Designing a minibinder against a Bacteroidota FMN reductase

The target is an NAD(P)H-dependent FMN reductase from Bacteroidota.

Target sequence: MKIKKRILGISGSTRVNSSNHKLLHAIATIFTDQIELSVFDGIEKIPHFNPDIKDAHIDNQVTIFRELISQADGVIICTPEYAHGIPGTLKNAIDWTVGSGEFSGKPTLLITASTDGTSGHKALLEVLKVIEAKNIDQLQLLVQYIRSKINQNGEIIDKDTLSAITRLGQQLIGTIDETNEGKE

Starting binder sequence: MSAREESDRFWAAFYALYAENEGEFAEYDTPDPNIRYINPISPEAIEFFRRWREERDRDDDDDDD

The predicted pose of the binder on its target:
């Protein structure tokens, strides 16, 4: 039996059952034979970033978040745009990983799914490039008008969006395979 | 221990604990058994990650011998 890729899902939404949560679930369904998805449920529970706090005093929520990224084969971030930017809770969480480097070399797919999302996507893509998420230039997608593209059952009903996500999921898996071959 | 071996051990241990404690970890109904939610303030999650970190650190020391 082939081992599925262990994917950490991060939703930037603070809403329950958001379109971005549904999108994470839809991806897991599309790739059900190839990936297992674990969703970090608590992005808003991560304390405010403080670079002065030493490792021994870092809250459990931060150490759990870091360990999940470190152990994951790949990361999928699905996030809305809030006020033309990266959601504050998500940016705060990512700030805790900059000095410790969990994203460096980590295969990462960024999907911004919002009404617009242009500014937030561009900003977060730049953050992920700086912290060296693996293959992030290729593994990114902006989905505008998300509510018309995913139904109440969490199915992606827009053909172009489904095609793009299918292609990007395959590319993420391929990037993971390349990374894992080097870790043996 | 290689990074791949460590990751395999981590996920095997996590999935086993999750199966025993699904009600504590799952705050959402999900339609897919391949989807797990991790609540970082649950006592069970905190204890698992604490024990994992300690075990990993011990194994790293042993591997040097």
């Amino acid at each position: 039996m082939k081992i599925k890729k262990r994917i950490l899902g991060i939703s930037g939404s603070t809403r329950v059952n958001s379109s971005n949560h549904k999108l994470l679930h839809a991806i897991a369904t599309i790739f059900t034979d190839q990936i297992e998805l674990s969703v970090f449920d608590g992005i808003e529970k991560i304390p405010h970033f403080n670079p002065d706090i030493k490792d021994a005093h870092i809250d459990n929520q931060v150490t759990i978040f870091r360990e999940l990224i470190s152990q994951a084969d790949g990361v999928i971030i699905c996030t809305p745009e809030y006020a033309h930017g990266i959601p504050g809770t998500l940016k705060n969480a990512i700030d805790w990983t900059v000095g410790s480097g969990e994203f460096s070399g980590k295969p990462t797919l960024l999907i911004t799914a919002s009404t617009d999302g242009t500014s937030g996507h561009k900003a977060l893509l730049e953050v992920l490039k700086v912290i060296e998420a693996k293959n992030i230039d290729q593994l990114q997608l902006l989905v505008q008008y998300i509510r018309s593209k995913i139904n109440q059952n969490g199915e992606i009903i827009d053909k172009d969006t489904l095609s793009a996500i299918t292609r990007l999921g395959q590319q993420l898996i391929g990037t993971i395979d390349e990374t894992n071959e080097g870790k043996e | 221990m290689s990074a791949r071996e460590e990751s395999d051990r981590f996920w095997a241990a996590f999935y086993a604990l999750y199966a025993e404690n699904e009600g504590e970890f799952a705050e959402y109904d999900t339609p897919d058994p391949n989807i797990r939610y991790i609540n970082p303030i649950s006592p069970e999650a905190i204890e698992f990650f604490r024990r994992w970190r300690e075990e990993r650190d011990r194994d790293d020391d042993d591997d040097d011998d």

Every structure and every change in binding described here is computed, not measured.

Variant 1. Problem: In the binder's loops, Asn34 hydrogen-bonds to target Lys4, Thr32 and the Leu37 backbone, while Ile41 rests against target Lys45 and Gln61. What does N34L/I41N do? Solution: Predicted affinity is higher, and this variant becomes the current lead. Leu34 gives up those bonds to lie against target Ala28 and Thr29, and Asn41 hydrogen-bonds to target Gln61. A nonpolar side chain may suit the first patch and an amide the second, though either replacement could account for the gain.

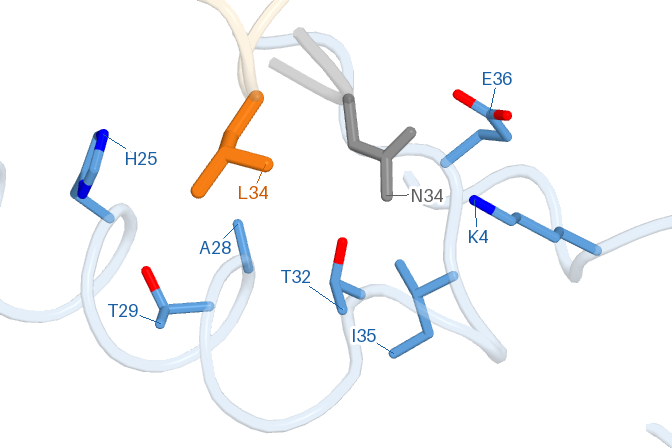
N34L is shown near target Lys4, Ala28, Thr29 and Thr32, with the old side chain gray, the new one orange and target residues blue. The close-ups each come from a single predicted structure, whose polar contacts are dashed; some don't hold up in repeat predictions, and the text doesn't count them.

Variant 2. Problem: Binder Arg36, on the strand, forms a salt bridge with target Glu36, and Asn39, in the following loop, hydrogen-bonds to target Lys45. How does R36Y/N39D fare? Solution: It is predicted to destabilize the complex. Tyr36 keeps the backbone pairing with the target but loses the salt bridge, while Asp39 gains one with Lys45. The new charge pair may be worth less than the old.

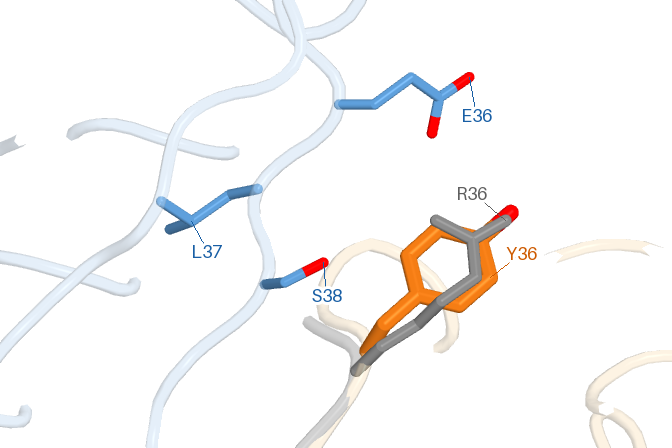
R36Y is shown beside target Glu36, Leu37 and Ser38.

Variant 3. Problem: The binder's strand residue Tyr37 contacts target Val39. In its helices, Phe14 grazes target Ser38, Glu27 pairs with target Lys45 near Asp41, and Arg53 brushes target Asn60 and Thr63. What follows from F14Y/E27N/Y37W/R53L? Solution: Predicted affinity is lower. Trp37 spreads over target His21, Val39 and Asp41, and Leu53 meets target Thr63 and Glu67, but Tyr14 and Asn27 make no lasting contact. The added surface perhaps fails to repay the loss of polar bonds to Lys45.

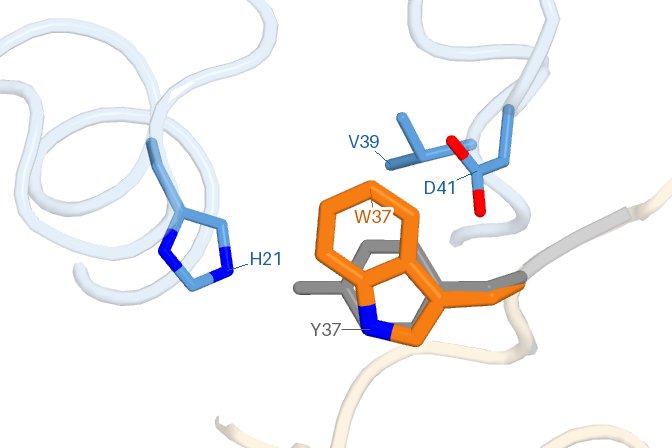
Y37W appears with target His21, Val39 and Asp41.

Variant 4. Problem: Binder Leu34 lies against target Ala28 and Thr29, and loop residue Pro40 nestles among target Phe40, Gly42, Gln61 and Ile64. In the binder's third helix, Phe49 covers target Ile64, Glu67 and Leu68, and Trp52 hydrogen-bonds to that glutamate. What does L34K/P40I/F49L/W52K bring? Solution: The variant is predicted to destabilize the complex greatly. No reliable bound arrangement emerges, so contacts cannot explain the result. Putting charges in place of nonpolar surface and removing proline's rigidity are both plausible costs.

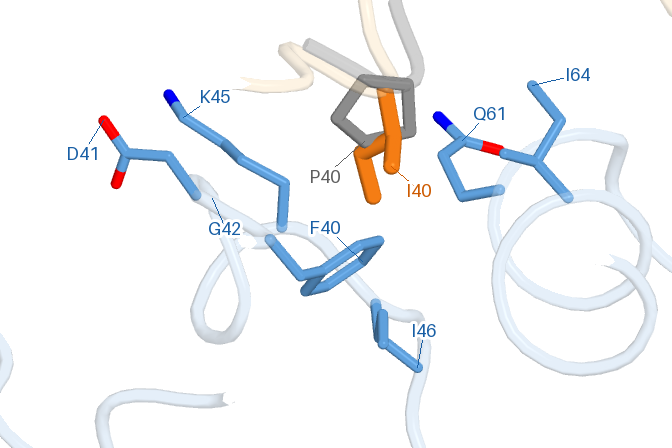
P40I is shown among target Phe40, Gly42, Gln61 and Ile64.

Variant 5. Problem: Within one binder loop, Asp32 hydrogen-bonds to target His25 and Leu34 touches target Ala28 and Thr29. How does D32T/L34T compare with the current lead? Solution: Predicted affinity is much lower. Thr32 has no stable partner, and Thr34 only skims target Ala28 and Leu37. The short, branched threonines probably loosen this loop's hold on the target helix, even though binder Tyr37 picks up a hydrogen bond to His25.

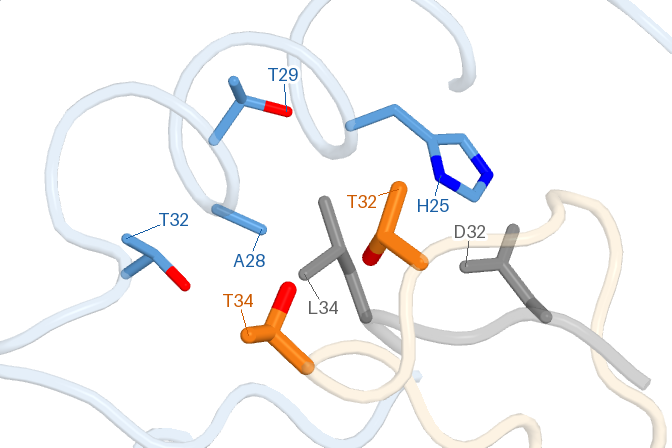
D32T/L34T is drawn with target His25, Ala28, Thr29 and Thr32.

Variant 6. Problem: On the binder's first helix, Asp8 forms a salt bridge with target Arg6, and Phe10 leans on target Leu68 and Gln71. What is the effect of D8E/F10L? Solution: Strong destabilization is predicted, and the binder cannot be placed with confidence. One replacement preserves charge and the other nonpolar character, which suggests that length or shape matters at one or both sites.

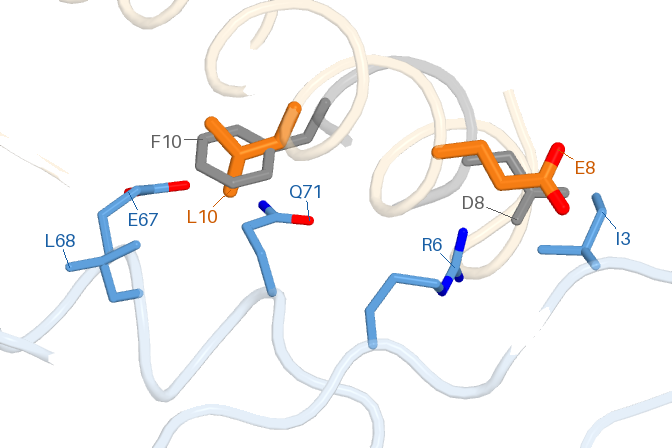
D8E/F10L is laid onto the current lead's pose near target Arg6, Leu68 and Gln71.

Variant 7. Problem: Binder Ile35, just before the strand, sits against target His25, Leu37 and Val39, while Ala45 in the third helix scarcely reaches target Ile64. What happens with I35T/A45V? Solution: Predicted affinity is lower. Thr35 keeps the same neighbors, and Val45 still only grazes Ile64. A likely cost is that threonine, smaller and more polar, fills a largely nonpolar site less well.

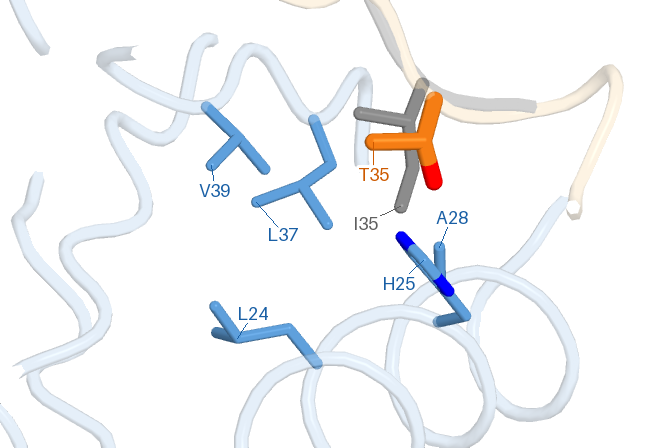
I35T is shown with target His25, Leu37 and Val39.

Variant 8. Problem: Ser7 in the binder's first helix hydrogen-bonds to target Arg6 and the Gln71 backbone. In the binder's loops, Tyr28 has no lasting contact, Ile35 meets target His25, Leu37 and Val39, and Pro40 lies against target Phe40 and Ile64. Where does S7R/Y28F/I35Y/P40E lead? Solution: It is predicted to destabilize the complex severely, leaving no trustworthy pose to inspect. Crowding at binder position 35 or a charge at 40 could be responsible, but the replacements cannot be judged separately.

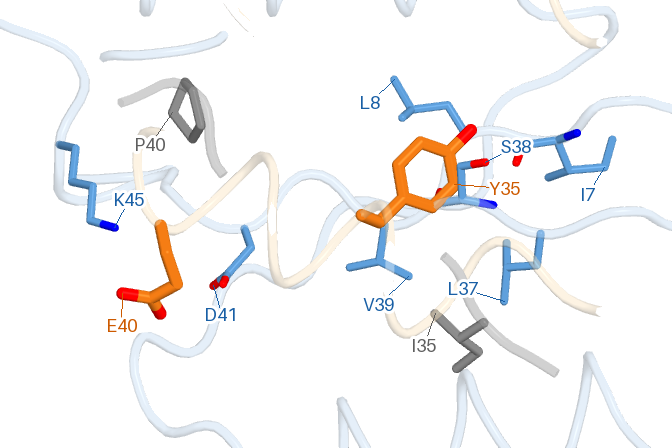
I35Y/P40E is overlaid on the current lead's pose beside target Leu37, Val39, Asp41 and Lys45.

Variant 9. Problem: Binder Phe10 contacts target Leu68 and Gln71, and Ile46 in the third helix contacts target Asn60. What does F10W/I46V change? Solution: Predicted affinity is far lower. Trp10 hydrogen-bonds to target Glu67 but leaves Leu68, and Val46 makes only glancing contacts. Binder Glu6 and Ser7 also lose their hydrogen bonds to Gln71, so the larger ring may disturb how the first helix sits.

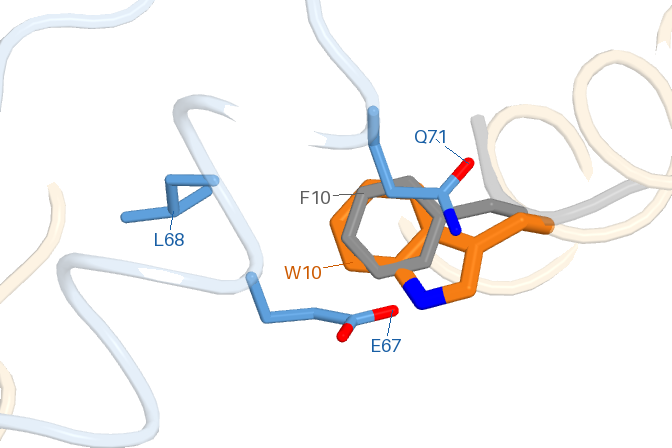
F10W appears beside target Glu67, Leu68 and Gln71.

Variant 10. Problem: Binder Arg36 and Ile38 pair with the target's strand through their backbones, while their side chains reach target Glu36 and Leu68, respectively. In the binder's helices, Glu6 hydrogen-bonds to target Gln71 and Arg53 brushes target Asn60 and Thr63. How does E6P/R36Q/I38L/R53M fare? Solution: The prediction is a much less stable complex, with no dependable binding geometry. Proline tends to disrupt helices and glutamine cannot form a salt bridge, so either may contribute.

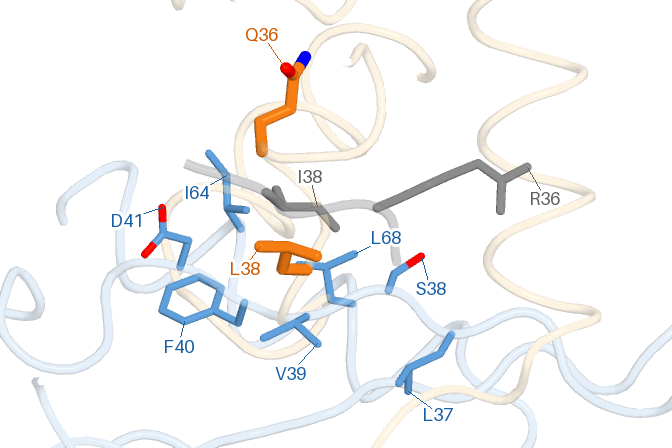
R36Q/I38L is placed on the current lead's pose with target Leu37, Ser38, Val39 and Leu68.

Variant 11. Problem: Glu27, in the binder's second helix, pairs with target Lys45 but lies near the like-charged target Asp41. Binder Leu34 touches target Ala28 and Thr29. What comes of E27S/L34I? Solution: Predicted affinity is essentially unchanged, and the current lead stays. Ser27 hydrogen-bonds to Asp41, and Ile34 retains Ala28. Relief of repulsion may offset the lost salt bridge, while isoleucine preserves the loop's nonpolar contact.

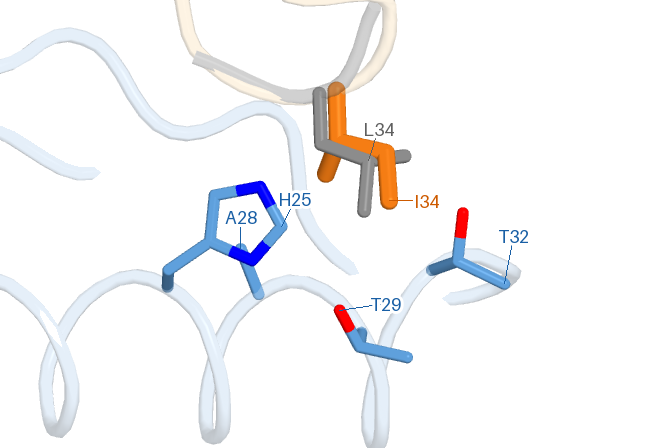
L34I is drawn near target His25, Ala28, Thr29 and Thr32.

Variant 12. Problem: From the binder's third helix, Trp52 hydrogen-bonds to target Glu67, Arg56 forms a salt bridge with it, and Ile46 touches target Asn60. Binder Glu6 bonds to target Gln71. What does E6L/I46N/W52H/R56H do? Solution: It is predicted to destabilize the complex sharply, and the binder's placement becomes uncertain. Histidine is shorter than arginine and usually neutral, so weaker pairing with Glu67 is one possible cause.

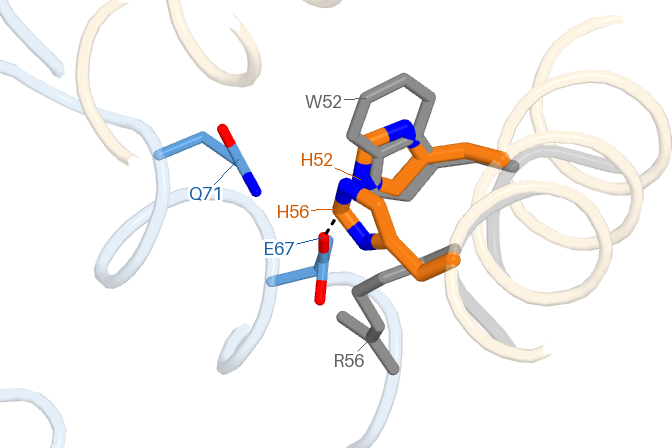
W52H/R56H is shown with target Glu67 and Gln71.

Variant 13. Problem: In the binder's first helix, Arg4 lies near target Arg6 and Glu6 bonds to target Gln71. In its loops, Ile35 contacts target His25, Leu37 and Val39, and Asn41 bonds to target Gln61. What results from R4H/E6D/I35M/N41D? Solution: Predicted affinity is lower. Met35 adds target Leu24 and Asp41 adds a salt bridge to target Lys45, but His4 finds no regular partner and Asp6 hardly reaches Gln71. These mixed changes do not clearly explain the decline.

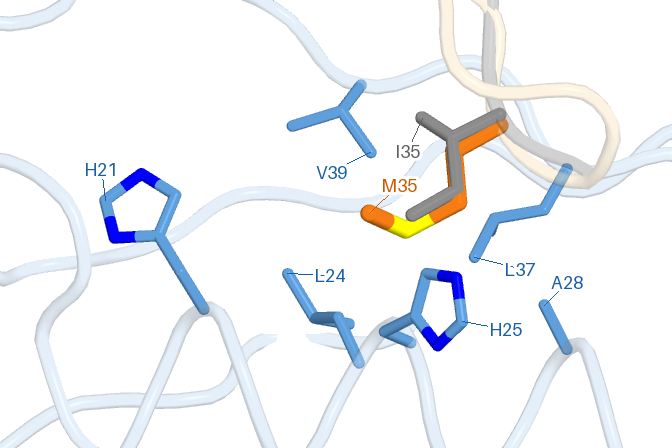
I35M appears among target Leu24, His25, Leu37 and Val39.

Variant 14. Problem: Binder Ile35 and Tyr37 both touch target Val39, and Ile35 also meets target His25 and Leu37. How does I35S/Y37H compare? Solution: The pair is predicted to destabilize the complex. Ser35 hydrogen-bonds to His25 but loses Val39, and binder His37 hydrogen-bonds to target Asp41. The new polar bonds seem not to make up for isoleucine's nonpolar bulk.

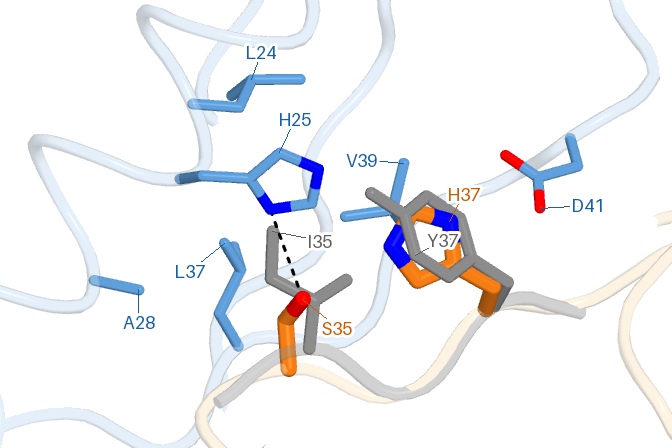
I35S/Y37H is shown beside target His25, Leu37, Val39 and Asp41.

Variant 15. Problem: Binder Phe49 covers target Ile64, Glu67 and Leu68, and Arg56, two helical turns on, forms a salt bridge with Glu67. What follows from F49Y/R56Q? Solution: Predicted affinity is much lower. Tyr49 trades Leu68 for target Thr63, and Gln56 no longer holds the target. The missing charge pair is a likely cost, though the added hydroxyl may also be unwelcome near Leu68.

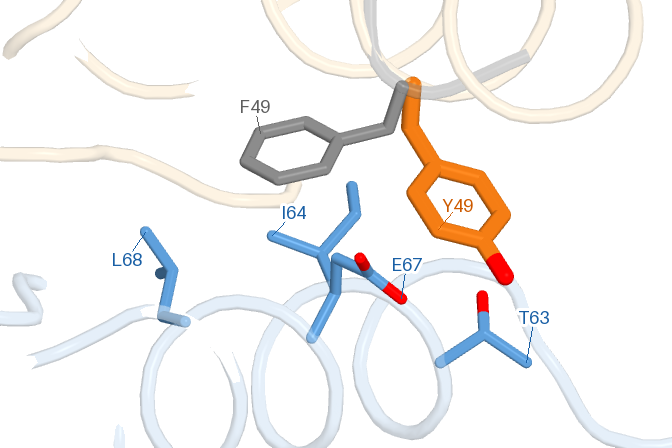
F49Y is drawn with target Thr63, Ile64, Glu67 and Leu68.

Variant 16. Problem: Binder Ser7 hydrogen-bonds to target Arg6 and Gln71. Along the binder's third helix, Ala45 grazes target Ile64, Phe49 covers target Ile64, Glu67 and Leu68, and Trp52 bonds to Glu67. What does S7R/A45V/F49V/W52F bring? Solution: It is predicted to stabilize the complex and becomes the current lead. Arg7, although near target Arg6, gains a salt bridge with target Asp73 and a hydrogen bond to target Asn180. Val45 and Val49 both rest on Ile64, Phe52 makes only light contact, and binder Arg53 now pairs with Glu67. The new salt bridges plausibly help, but S7R and A45V each appeared earlier in variants with lower predicted affinity, so the credit belongs to the combination.

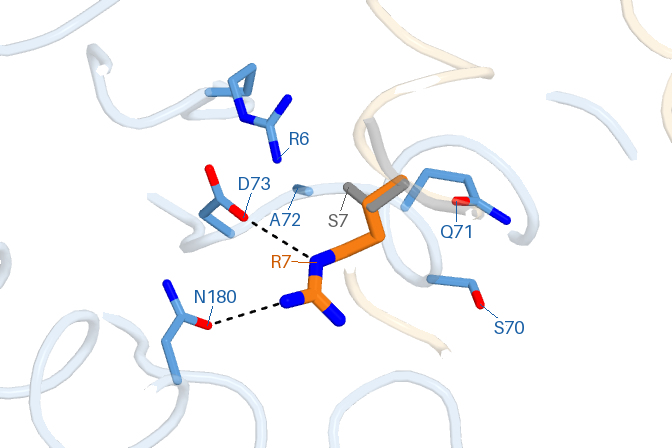
S7R is shown near target Arg6, Gln71, Asp73 and Asn180.

Variant 17. Problem: Binder Ile35 sits against target His25, Leu37 and Val39, and Val45 against target Ile64. Binder Arg36 and Arg56 form salt bridges with target Glu36 and Glu67, respectively. What happens with I35M/R36Q/V45F/R56K? Solution: Predicted affinity is far lower. Met35 adds target Leu24 and Ala28, Phe45 adds target Leu68, and Gln36 hydrogen-bonds to target Glu36 and Ser38, while Lys56 only skims Glu67. Losing both salt bridges probably outweighs the extra contact.

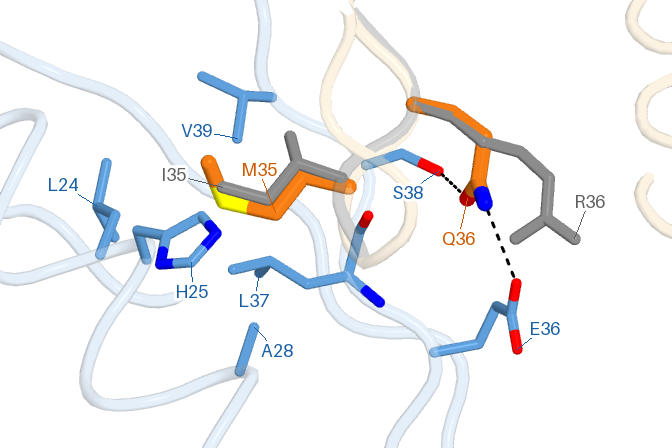
I35M/R36Q appears with target Leu24, Ala28, Glu36 and Ser38.

Variant 18. Problem: Glu44 and Glu55, in the binder's third helix, have no persistent contact with the target. What is the effect of E44V/E55R? Solution: Predicted affinity is about the same, and the current lead is kept. Neither Val44 nor Arg55 engages the target, which is presumably why the change in charge matters little.

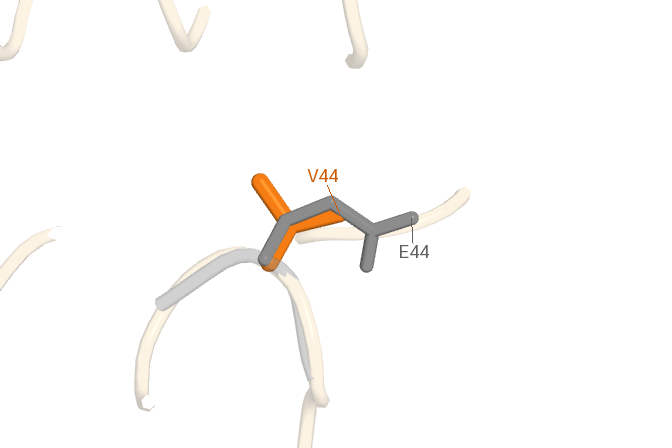
E44V is shown with no target residue close enough to draw.

The best design overall is variant 16, which carries S7R/N34L/I41N/A45V/F49V/W52F. Its predicted affinity is higher than that of the starting binder, and its interface is modelled with confidence.

Final binder sequence: MSAREERDRFWAAFYALYAENEGEFAEYDTPDPLIRYINPNSPEVIEFVRRFREERDRDDDDDDD

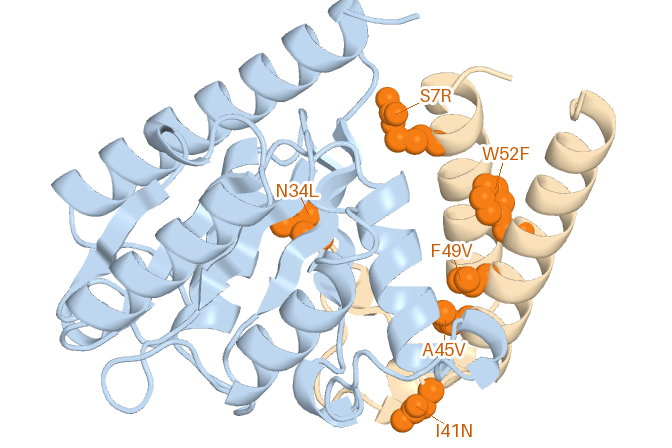
The whole final complex is shown with the target pale blue, the binder pale orange and the side chains that differ from the start as orange spheres.

The predictions favor a binder whose strand pairs, through the backbones of Arg36 and Ile38, with target Leu37, Val39 and Asp41. Nonpolar side chains flank that strand: leucine or isoleucine at binder position 34 against target Ala28, isoleucine at 35 against target His25, Leu37 and Val39, and proline at 40 against target Phe40 and Ile64. Next to the proline, Asn41 offers an amide to target Gln61. The binder's first helix sets Phe10 and Trp11 around target Gln71, and in the final combination valines at 45 and 49 suffice to cover target Ile64.

Around this core, the predictions favor complementary charges with enough reach. Binder Arg7 pairs with target Asp73, Asp8 with target Arg6, Arg36 with target Glu36, and Arg53 and Arg56 with target Glu67.

Every variant that replaces binder Phe10, Ile35, Arg36, Pro40, Ile46 or Arg56 has lower predicted affinity, as does every one that replaces Glu6, although none of these replacements is tested alone. The predictions therefore argue for keeping those residues, for avoiding small polar side chains at 34 and 35, and against giving up the arginine salt bridges merely to touch more of the target.